An arginine in a short loop between two strands marked the site on MutT protein where this antibody Fv sat, with residues from both of its chains gathered around it. All structures and binding effects here were computed, not measured, and may be mistaken.

Target: MISIAGITRAARHSDGASSDFDLNPEVVLPGRRVLRDAAVLVGLMDAEEGPRILLTKRSSRLKHHPGQIAFPGGKTEEGETAESAALREASEEVGLSEASVLCHLPSHETVTGFTVTPILAEVPQFDPVPEAGEVAEVFSIPASHLLEPANYTIEARRWRGEWRRYYAVPYGPYYVWGATARILRGLAERVHEDRS

Starting Fv: VH: QVQLQQSGAELARPGASVKLSCKASGYTSTDASVSWVKQRTGQGLEWIGENITFFDEIYHNEKFRGKATLTADKSSSTAYVQLSSLTSEDSAVYFCARQEMDSPEIYWGQGTLVTVSA VL: DVLMTQTPLSLPVSLGDQASISCRSSQSLLSRNGNNLLEWYLQKPGQSPKLLIYKASNRLSGVPDRFSGSGSGTDFTLKISRVEAEDLGVYYCFQLLYTLSTFGGGTKLEIK

Backbone model:
């Protein structure tokens, strides 16, 4: 059975950073890039059937990524640590008032120019308050599902004359893909390696 | 089977802004790649940029950075380009081109004439 | 920026002639997947551009087989084996390997 302690132990043995280009090494971007910092909260919630991972569904009215499944998170403010940013964004987006930080996961570089630091944390049971206009739904998915590498598929969409591949992990009505799925798959591989 | 209808001709003063639209109808997906192309009278085609809505990515020709802003409304299958701080150099026909996610086919709008005069 | 140079700028022909249009890019258009990300478009007078060839050599469905594309890397050619009246207009090459896509300057195919 997967436990928060086991997940945390596996996370501390994590490999290097990931990116939106992991499945697409052929991508050529314009010149030098200045990456902006962002942080997300990978919240582990203890439950009777095992830990669950906290997620949001973005409002369908947003300009960017409408309806996408994502961790709570956002841009780091000037002078702010990644941990502080993840907790602040979680408070704003889902009403989370407290969490216990466990560790950092390897960073993830997005094609849109962010370096994302995922913060693994233990989250107490709470009553979610979705941020009006930004978050359509606050929910969770069993860690046993998201941290099983066999549940991930590689899918593709046409992108600038070629096929761009990305990871996806479906669960019921939820379709987790892109950066969120890549971060989760990285953790899933660490957990799988620790148990085998 | 996809048809693109662009908004009507624009007559504008220097310094103004205009927003052009490109509406898709027929069997369209929610996500597509929409490109915008400029053509001044008697001249060649000039790529402005591309909005790839599935990945939420926008690419611009550097010449048009700050001049052209690409947006989309997925619910109405409509793409937009806003041209700001207009000058006579912006007088042209503007085309949209849409590619569905799984097809090599590219559908073109009829073009929108923008005329900037004092 | 990737510079796309087309030659000739104007190509007068008689109907039934073979026509050959050259496109040269300042940088290789060969992707790591082995695809040449170059397209050919035809724009007839008063009309929107239409795609003829994608990935340097693939004809779009509905494009007559008298059109053929060839080339790799930096040098590309569009050939029309027997020019017909409906083939007249301006031909453009277009690269999309680099995210700042660029058109060539165009080649006008016209009657002698």
């Amino acid at each position: 059975m997967i436990s928060i302690a086991g997940i945390t132990r596996a996370a501390r043995h994590s490999d290097g950073a990931s990116s939106d280009f992991d499945l697409n090494p052929e991508v050529v971007l314009p010149g030098r890039r200045v990456l902006r910092d962002a942080a997300v909260l990978v919240g582990l919630m203890d439950a009777e059937e095992g830990p669950r991972i906290l997620l949001t569904k973005r409002s369908s009215r947003l300009k960017h990524h409408p309806g996408q499944i994502a961790f709570p998170g956002g841009k780091t403010e000037e002078g702010e640590t990644a941990e502080s940013a993840a907790l602040r964004e979680a408070s704003e987006e889902v009403g989370l008032s407290e969490a216990s930080v466990l560790c950092h996961l390897p960073s993830h570089e997005t094609v849109t120019g962010f370096t994302v630091t995922p913060i693994l944390a233990e989250v107490p049971q709470f009553d979610p308050v979705p941020e009006a206009g930004e978050v359509a739904e606050v929910f969770s998915i069993p860690a046993s599902h998201l941290l099983e590498p066999a549940n991930y598929t590689i899918e593709a969409r046409r992108w600038r004359g070629e096929w761009r591949r990305y990871y996806a992990v479906p669960y019921g009505p939820y379709y987790v893909w892109g950066a969120t799925a890549r971060i989760l798959r990285g953790l899933a591989e660490r957990v799988h390696e620790d148990r085998s | 089977q996809v048809q693109l209808q662009q908004s009507g001709a624009e007559l504008a003063r220097p310094g103004a802004s205009v927003k052009l639209s490109c509406k898709a109808s027929g069997y369209t997906s929610t996500d597509a790649s929409v490109s915008w192309v400029k053509q001044r009278t008697g001249q060649g085609l000039e790529w402005i940029g591309e909005n790839i809505t599935f990945f939420d990515e926008i690419y611009h020709n550097e010449k048009f950075r700050g001049k052209a802003t690409l947006t989309a409304d997925k619910s109405s299958s409509t793409a937009y380009v806003q041209l700001s701080s207009l000058t006579s150099e912006d007088s042209a026909v503007y085309f949209c081109a849409r590619q569905e996610m799984d097809s090599p086919e590219i559908y073109w709008g009829q073009g929108t004439l923008v005329t900037v005069s004092a | 920026d990737v510079l796309m140079t087309q030659t000739p700028l104007s190509l007068p022909v008689s109907l039934g002639d073979q026509a050959s249009i050259s496109c040269r890019s300042s940088q290789s258009l060969l992707s790591r997947n082995g695809n040449n990300l170059l397209e050919w478009y035809l724009q007839k007078p008063g009309q929107s551009p239409k795609l003829l060839i994608y990935k340097a050599s693939n004809r779009l469905s509905g494009v007559p087989d008298r059109f053929s594309g060839s080339g790799s890397g930096t040098d590309f050619t569009l050939k029309i084996s027997r020019v017909e009246a409906e083939d007249l207009g301006v031909y453009y090459c277009f690269q999309l390997l680099y995210t700042l896509s660029t058109f060539g300057g165009g080649t006008k195919l016209e009657i002698k």

Heavy- and light-chain residues carry H: and L: and are numbered sequentially along each chain; unprefixed residues are the target's. Each variant was built on and compared with the reference, the best design up to that point.

## Variant 1

L:p.Thr99Leu replaced a CDR-L3 threonine whose backbone hydrogen-bonded to that arginine, Arg160. Predicted affinity fell. The variant could not be placed reliably, so the cause stayed unclear.

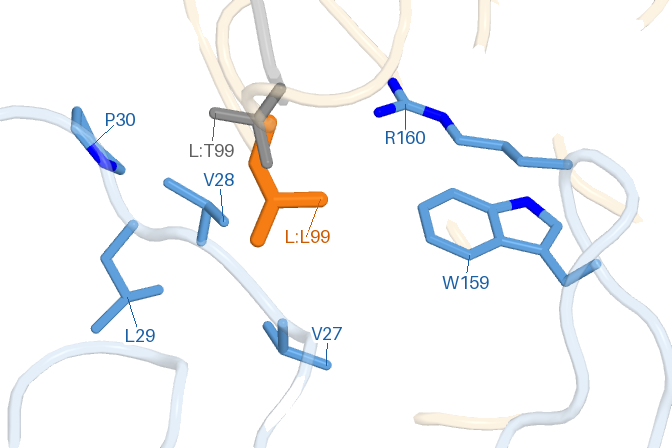
L:p.Thr99Leu near Pro30, Trp159 and Arg160, with the old side chain gray, the new one orange and target residues blue. Each close-up shows one of several predicted models, with close polar atoms joined by dashes; some don't hold up in repeat predictions, and the text doesn't count them.

## Variant 2

L:p.Tyr98Trp enlarged the neighbouring aromatic, which also met Arg160 through its backbone. The modelled interface improved greatly, and this became the reference. The tryptophan lay against Phe21, Asn24, Val27, Val111, Trp159 and Arg164 and formed a backbone hydrogen bond with Val28. The broad indole probably filled a largely hydrophobic patch, though CDR-H2 contacts shifted too.

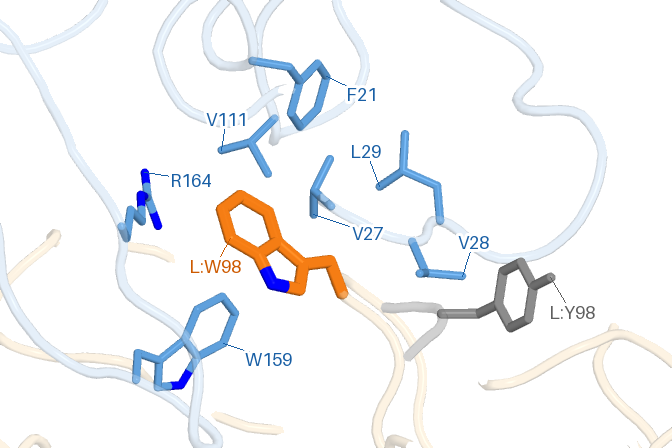
L:p.Tyr98Trp among Phe21, Val27, Trp159 and Arg164, with the old binder laid onto the new pose.

## Variant 3

L:p.Trp98Ile put a branched aliphatic group on that patch around Phe21 and Trp159. It was predicted to bind worse. Isoleucine reached only Val27, suggesting that hydrophobicity without the indole's breadth was insufficient.

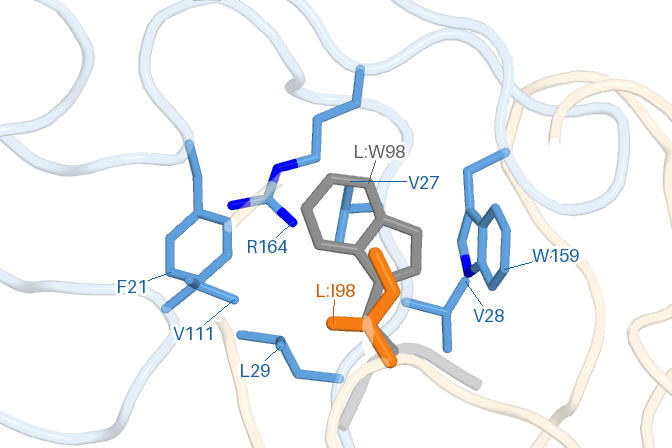
L:p.Trp98Ile near Phe21, Val27 and Trp159.

## Variant 4

H:p.Phe55Glu replaced a CDR-H2 ring that rested on Arg164, Tyr166 and Trp177 while its backbone bonded to Gln68. Predicted affinity dropped sharply. No dependable pose emerged; nearby arginines apparently could not compensate for a carboxylate replacing the ring on an aromatic surface.

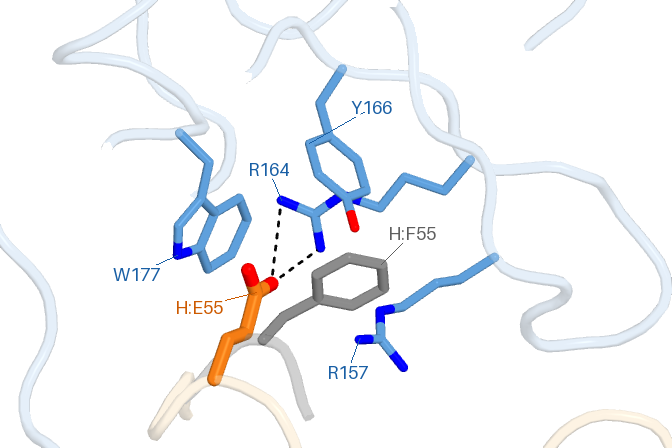
H:p.Phe55Glu beside Arg164, Tyr166 and Trp177.

## Variant 5

L:p.Leu96Lys added charge to a CDR-L3 residue that packed against Arg160 and bonded to it through the backbone. Predicted affinity was essentially unchanged, and the reference stayed. Lysine lost the hydrogen bond but kept the packing, perhaps through its aliphatic stem.

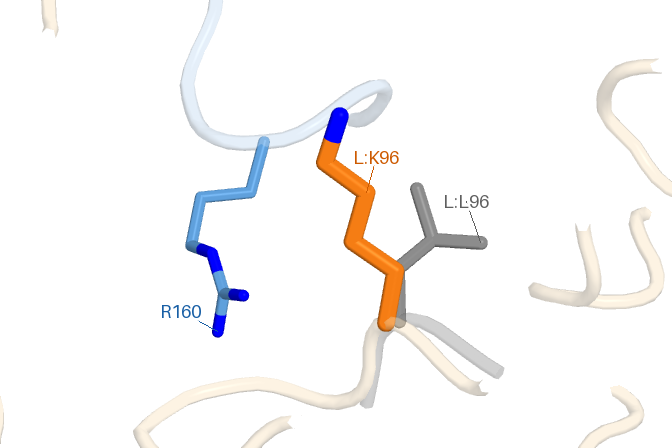
L:p.Leu96Lys next to Arg160.

## Variant 6

H:p.Phe55Pro exchanged the ring on Arg164, Tyr166 and Trp177 for a small, rigid one. The modelled interface deteriorated severely. Proline touched only Trp177, and the Gln68 bond disappeared. Lost aromatic coverage, possibly with added backbone constraint, was the likely cause.

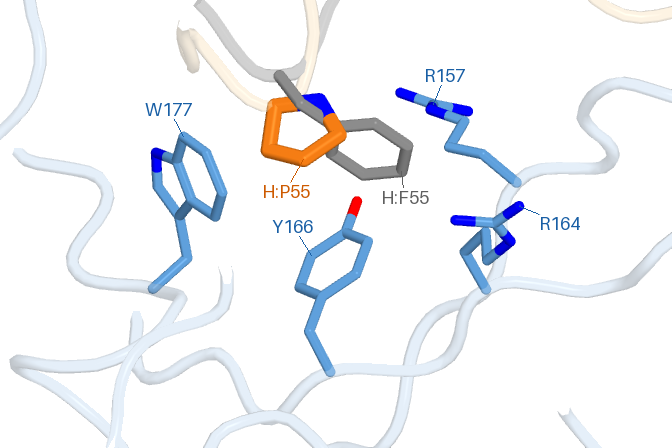
H:p.Phe55Pro near Arg164, Tyr166 and Trp177.

## Variant 7

H:p.Asp56Gly removed a CDR-H2 side chain that leaned on Gln68. This was predicted to strengthen binding and was carried forward. The glycine backbone hydrogen-bonded to His65, as did that of H:Phe55, and H:Glu57 packed against the same histidine. Glycine's small size or flexibility plausibly let the loop settle closer.

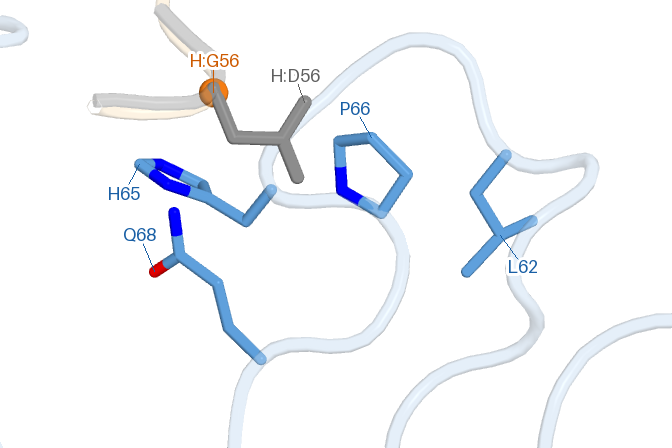
H:p.Asp56Gly by His65, Pro66 and Gln68.

## Variant 8

H:p.Phe55Ser shrank a residue that now contacted Arg157, Trp159, Arg164, Tyr166 and Trp177, with backbone bonds to His65 and Gln68. The variant was predicted to bind much worse. Its placement was uncertain, but a small polar group presumably could not cover that surface.

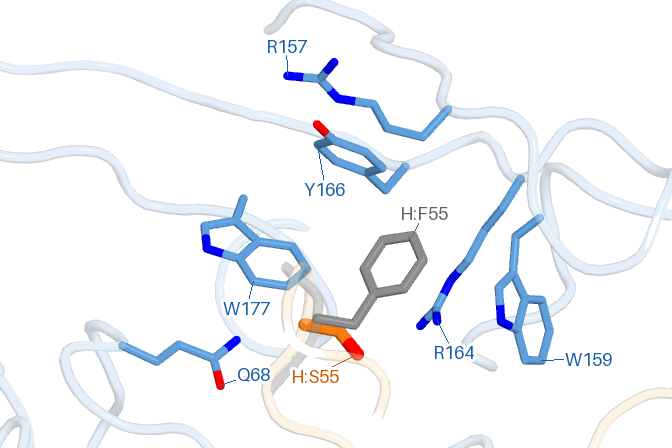
H:p.Phe55Ser near Trp159, Arg164, Tyr166 and Trp177.

## Variant 9

H:p.Gly56Arg put a long cation where glycine bonded to His65. Predicted affinity was far lower. Arginine kept those bonds and added contacts with His65 and Pro66, but H:Phe55 lost its bonds to His65 and Gln68 and its packing on Arg157. The added bulk seemed to unsettle its neighbour.

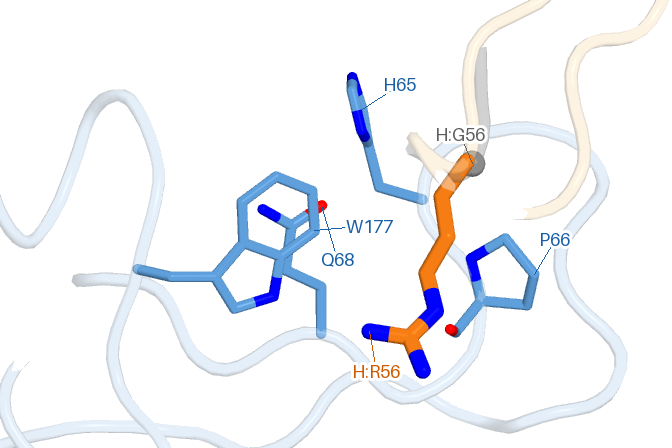
H:p.Gly56Arg against His65 and Pro66.

## Variant 10

H:p.Phe55Lys placed a flexible, positive side chain at the contact with Trp159, Tyr166, Trp177 and the flanking arginines. The mutation was predicted to weaken binding greatly. Modelling found no trustworthy pose. As with the other replacements here, the missing aromatic face was the simplest explanation, perhaps compounded by charge repulsion.

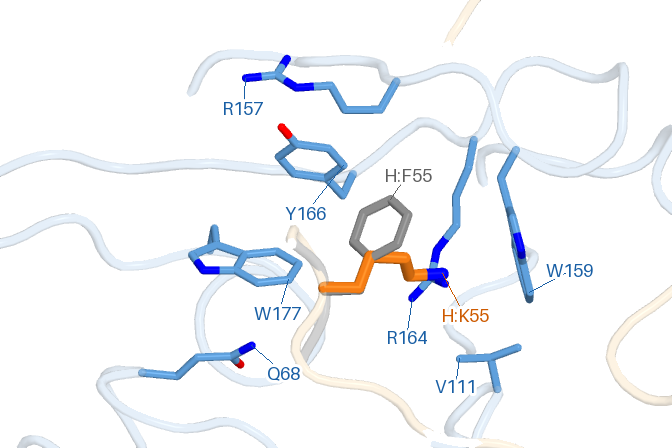
H:p.Phe55Lys near Arg157, Arg164, Tyr166 and Trp177, with the variant laid onto the earlier design's pose.

## Variant 11

H:p.Phe54Trp enlarged the CDR-H2 ring lying on Arg157 and Tyr166. The modelled interface deteriorated. Tryptophan kept Arg157 and gained packing and a hydrogen bond at Arg158, but left Tyr166, and H:Gly56 lost a bond to His65. The larger ring may have displaced the loop.

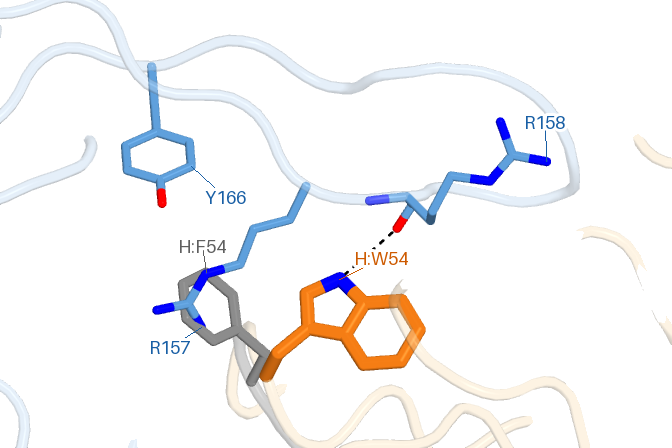
H:p.Phe54Trp with Arg157, Arg158 and Tyr166.

## Variant 12

L:p.Thr99Ser took a methyl group from a residue that only grazed Leu29, Pro30, Val111, Trp159 and Arg160. Predicted affinity fell steeply. Serine brushed just Pro30 and Val111, while the L:Leu97 bond to Arg160 and the L:Ser31 bond to Glu162 vanished. Its own faint contacts hardly explained this; since leucine also fared worse, threonine may have supported the shape of CDR-L3.

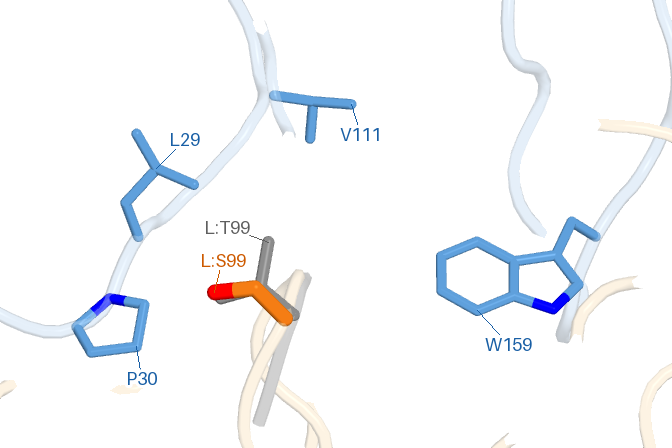
L:p.Thr99Ser near Leu29, Pro30, Val111 and Trp159.

## Variant 13

L:p.Leu96Met substituted an unbranched hydrophobe for the leucine against Arg160. It was predicted to bind worse. Methionine kept that contact, but hydrogen bonds from L:Leu100 to Arg160 and L:Ser31 to Glu162 were lost. Why lysine had been tolerated on the earlier reference and methionine was not here remained unexplained.

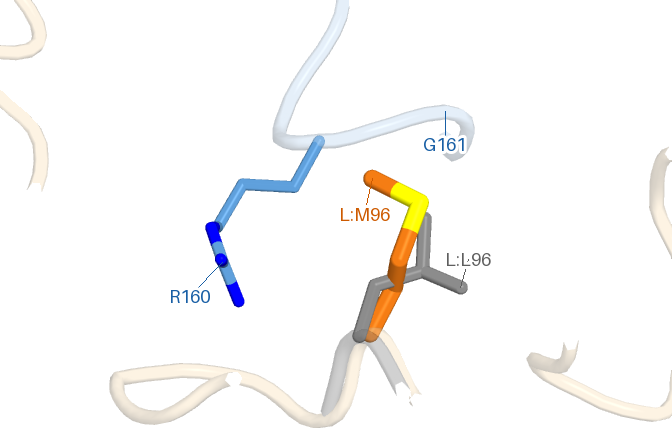
L:p.Leu96Met beside Arg160 and Gly161.

## Variant 14

L:p.Ser31Met removed a CDR-L1 hydroxyl that hydrogen-bonded to Glu162. The modelled interface deteriorated markedly. Methionine packed against Glu26 and Glu162 without that bond, and a new salt bridge from L:Lys55 to Glu162 did not make up the difference. These carboxylates probably preferred a small polar partner.

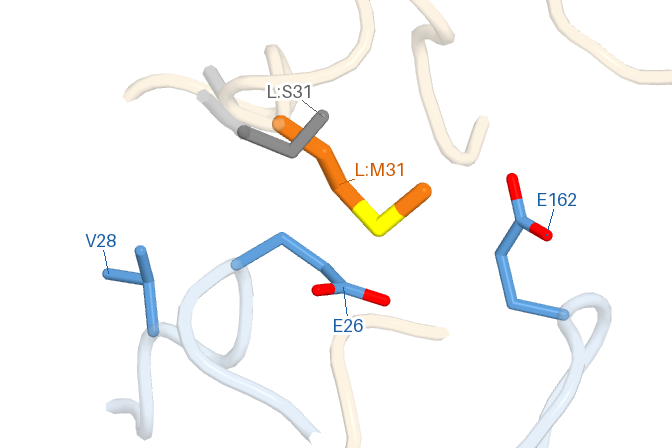
L:p.Ser31Met near Glu26, Val28 and Glu162.

## Variant 15

H:p.Ile52Asn made polar a CDR-H2 residue that packed against Trp159. Predicted affinity rose, making this the reference. Asparagine scarcely reached Trp159, but L:Trp98 gained a hydrogen bond to that residue's backbone, L:Asn33 one to Glu26, and L:Leu37 packed on Gly161. The benefit looked indirect, perhaps from room for the target loop to settle against the light chain.

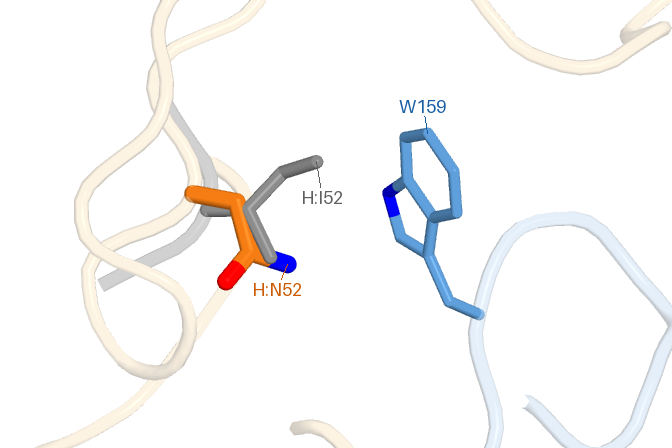
H:p.Ile52Asn next to Trp159.

## Variant 16

L:p.Trp98Tyr restored the original residue where the indole touched Phe21, Asn24, Val27, Trp159, Arg160, Glu162 and Arg164 and bonded to the Trp159 backbone. Predicted affinity was much lower. Tyrosine made only a backbone bond to Arg160, reinforcing the inference that the patch called for tryptophan's size and shape.

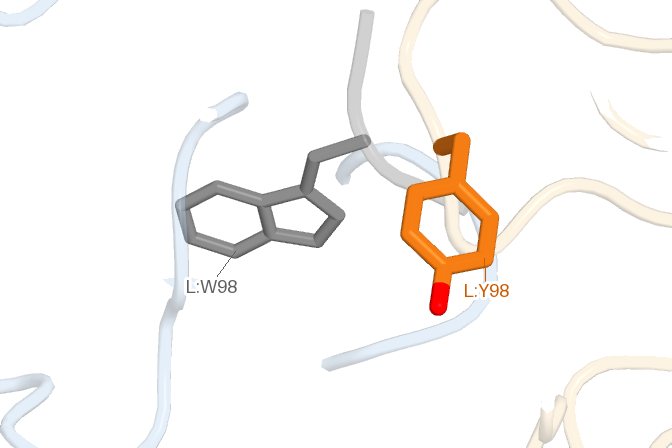
L:p.Trp98Tyr, with the old binder laid onto the new pose and no target residue close enough to draw.

## Variant 17

H:p.Gly56Asp returned aspartate to the position whose backbone paired with that of His65. This was predicted to weaken binding. Aspartate merely skimmed Gln68, and the His65 contacts of H:Phe55 and H:Glu57 disappeared along with its own. Side chains of either charge thus seemed to disturb this loop.

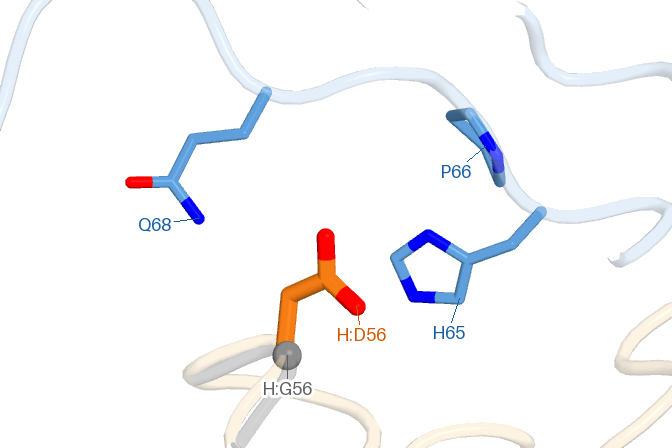
H:p.Gly56Asp near His65, Pro66 and Gln68.

## The resulting design

Variant 15 was the best overall, combining H:p.Ile52Asn/p.Asp56Gly with L:p.Tyr98Trp. It was predicted to bind far better than the starting Fv, with a confidently modelled interface.

Final Fv: VH: QVQLQQSGAELARPGASVKLSCKASGYTSTDASVSWVKQRTGQGLEWIGENNTFFGEIYHNEKFRGKATLTADKSSSTAYVQLSSLTSEDSAVYFCARQEMDSPEIYWGQGTLVTVSA VL: DVLMTQTPLSLPVSLGDQASISCRSSQSLLSRNGNNLLEWYLQKPGQSPKLLIYKASNRLSGVPDRFSGSGSGTDFTLKISRVEAEDLGVYYCFQLLWTLSTFGGGTKLEIK

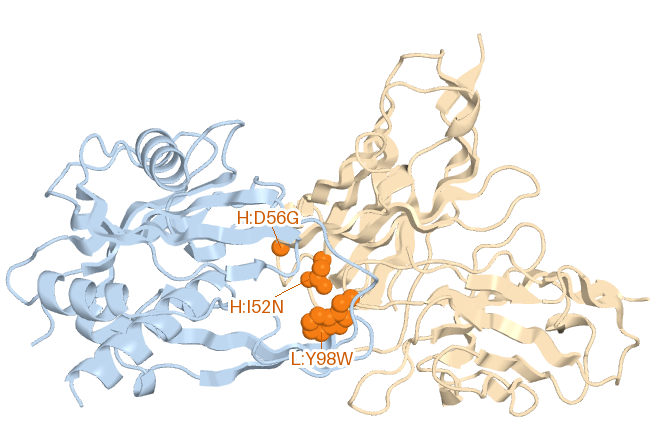
The whole final complex, with the target pale blue, the binder pale orange and side chains that differ from the start as orange spheres.

## What the target asked of a binder

The predictions favored two aromatic anchors: L:Trp98 on the patch around Phe21, Val27 and Trp159, and H:Phe55 across Trp159, Arg164, Tyr166 and Trp177. Every replacement tried for either lowered predicted affinity. Beside them, the models preferred phenylalanine to tryptophan at H:54, glycine at H:56 for backbone pairing with His65, and asparagine to isoleucine at H:52.

Polar contacts surrounded these anchors. Arg160 was held by a salt bridge from H:Glu50 and hydrogen bonds from CDR-L3, while Glu162 was met by L:Ser31, L:Asn33 and L:Asn35. Among the CDR-L1 partners, only the serine was tested, and it outperformed methionine. Threonine was favored at L:99 despite little direct contact, and L:96 accepted leucine or lysine.

The changes to avoid, by these predictions, were shrinking either anchor, adding a charged side chain at H:55 or H:56, placing methionine at L:31 or L:96, and gaining local contacts at the expense of the neighbours' backbone hydrogen bonds.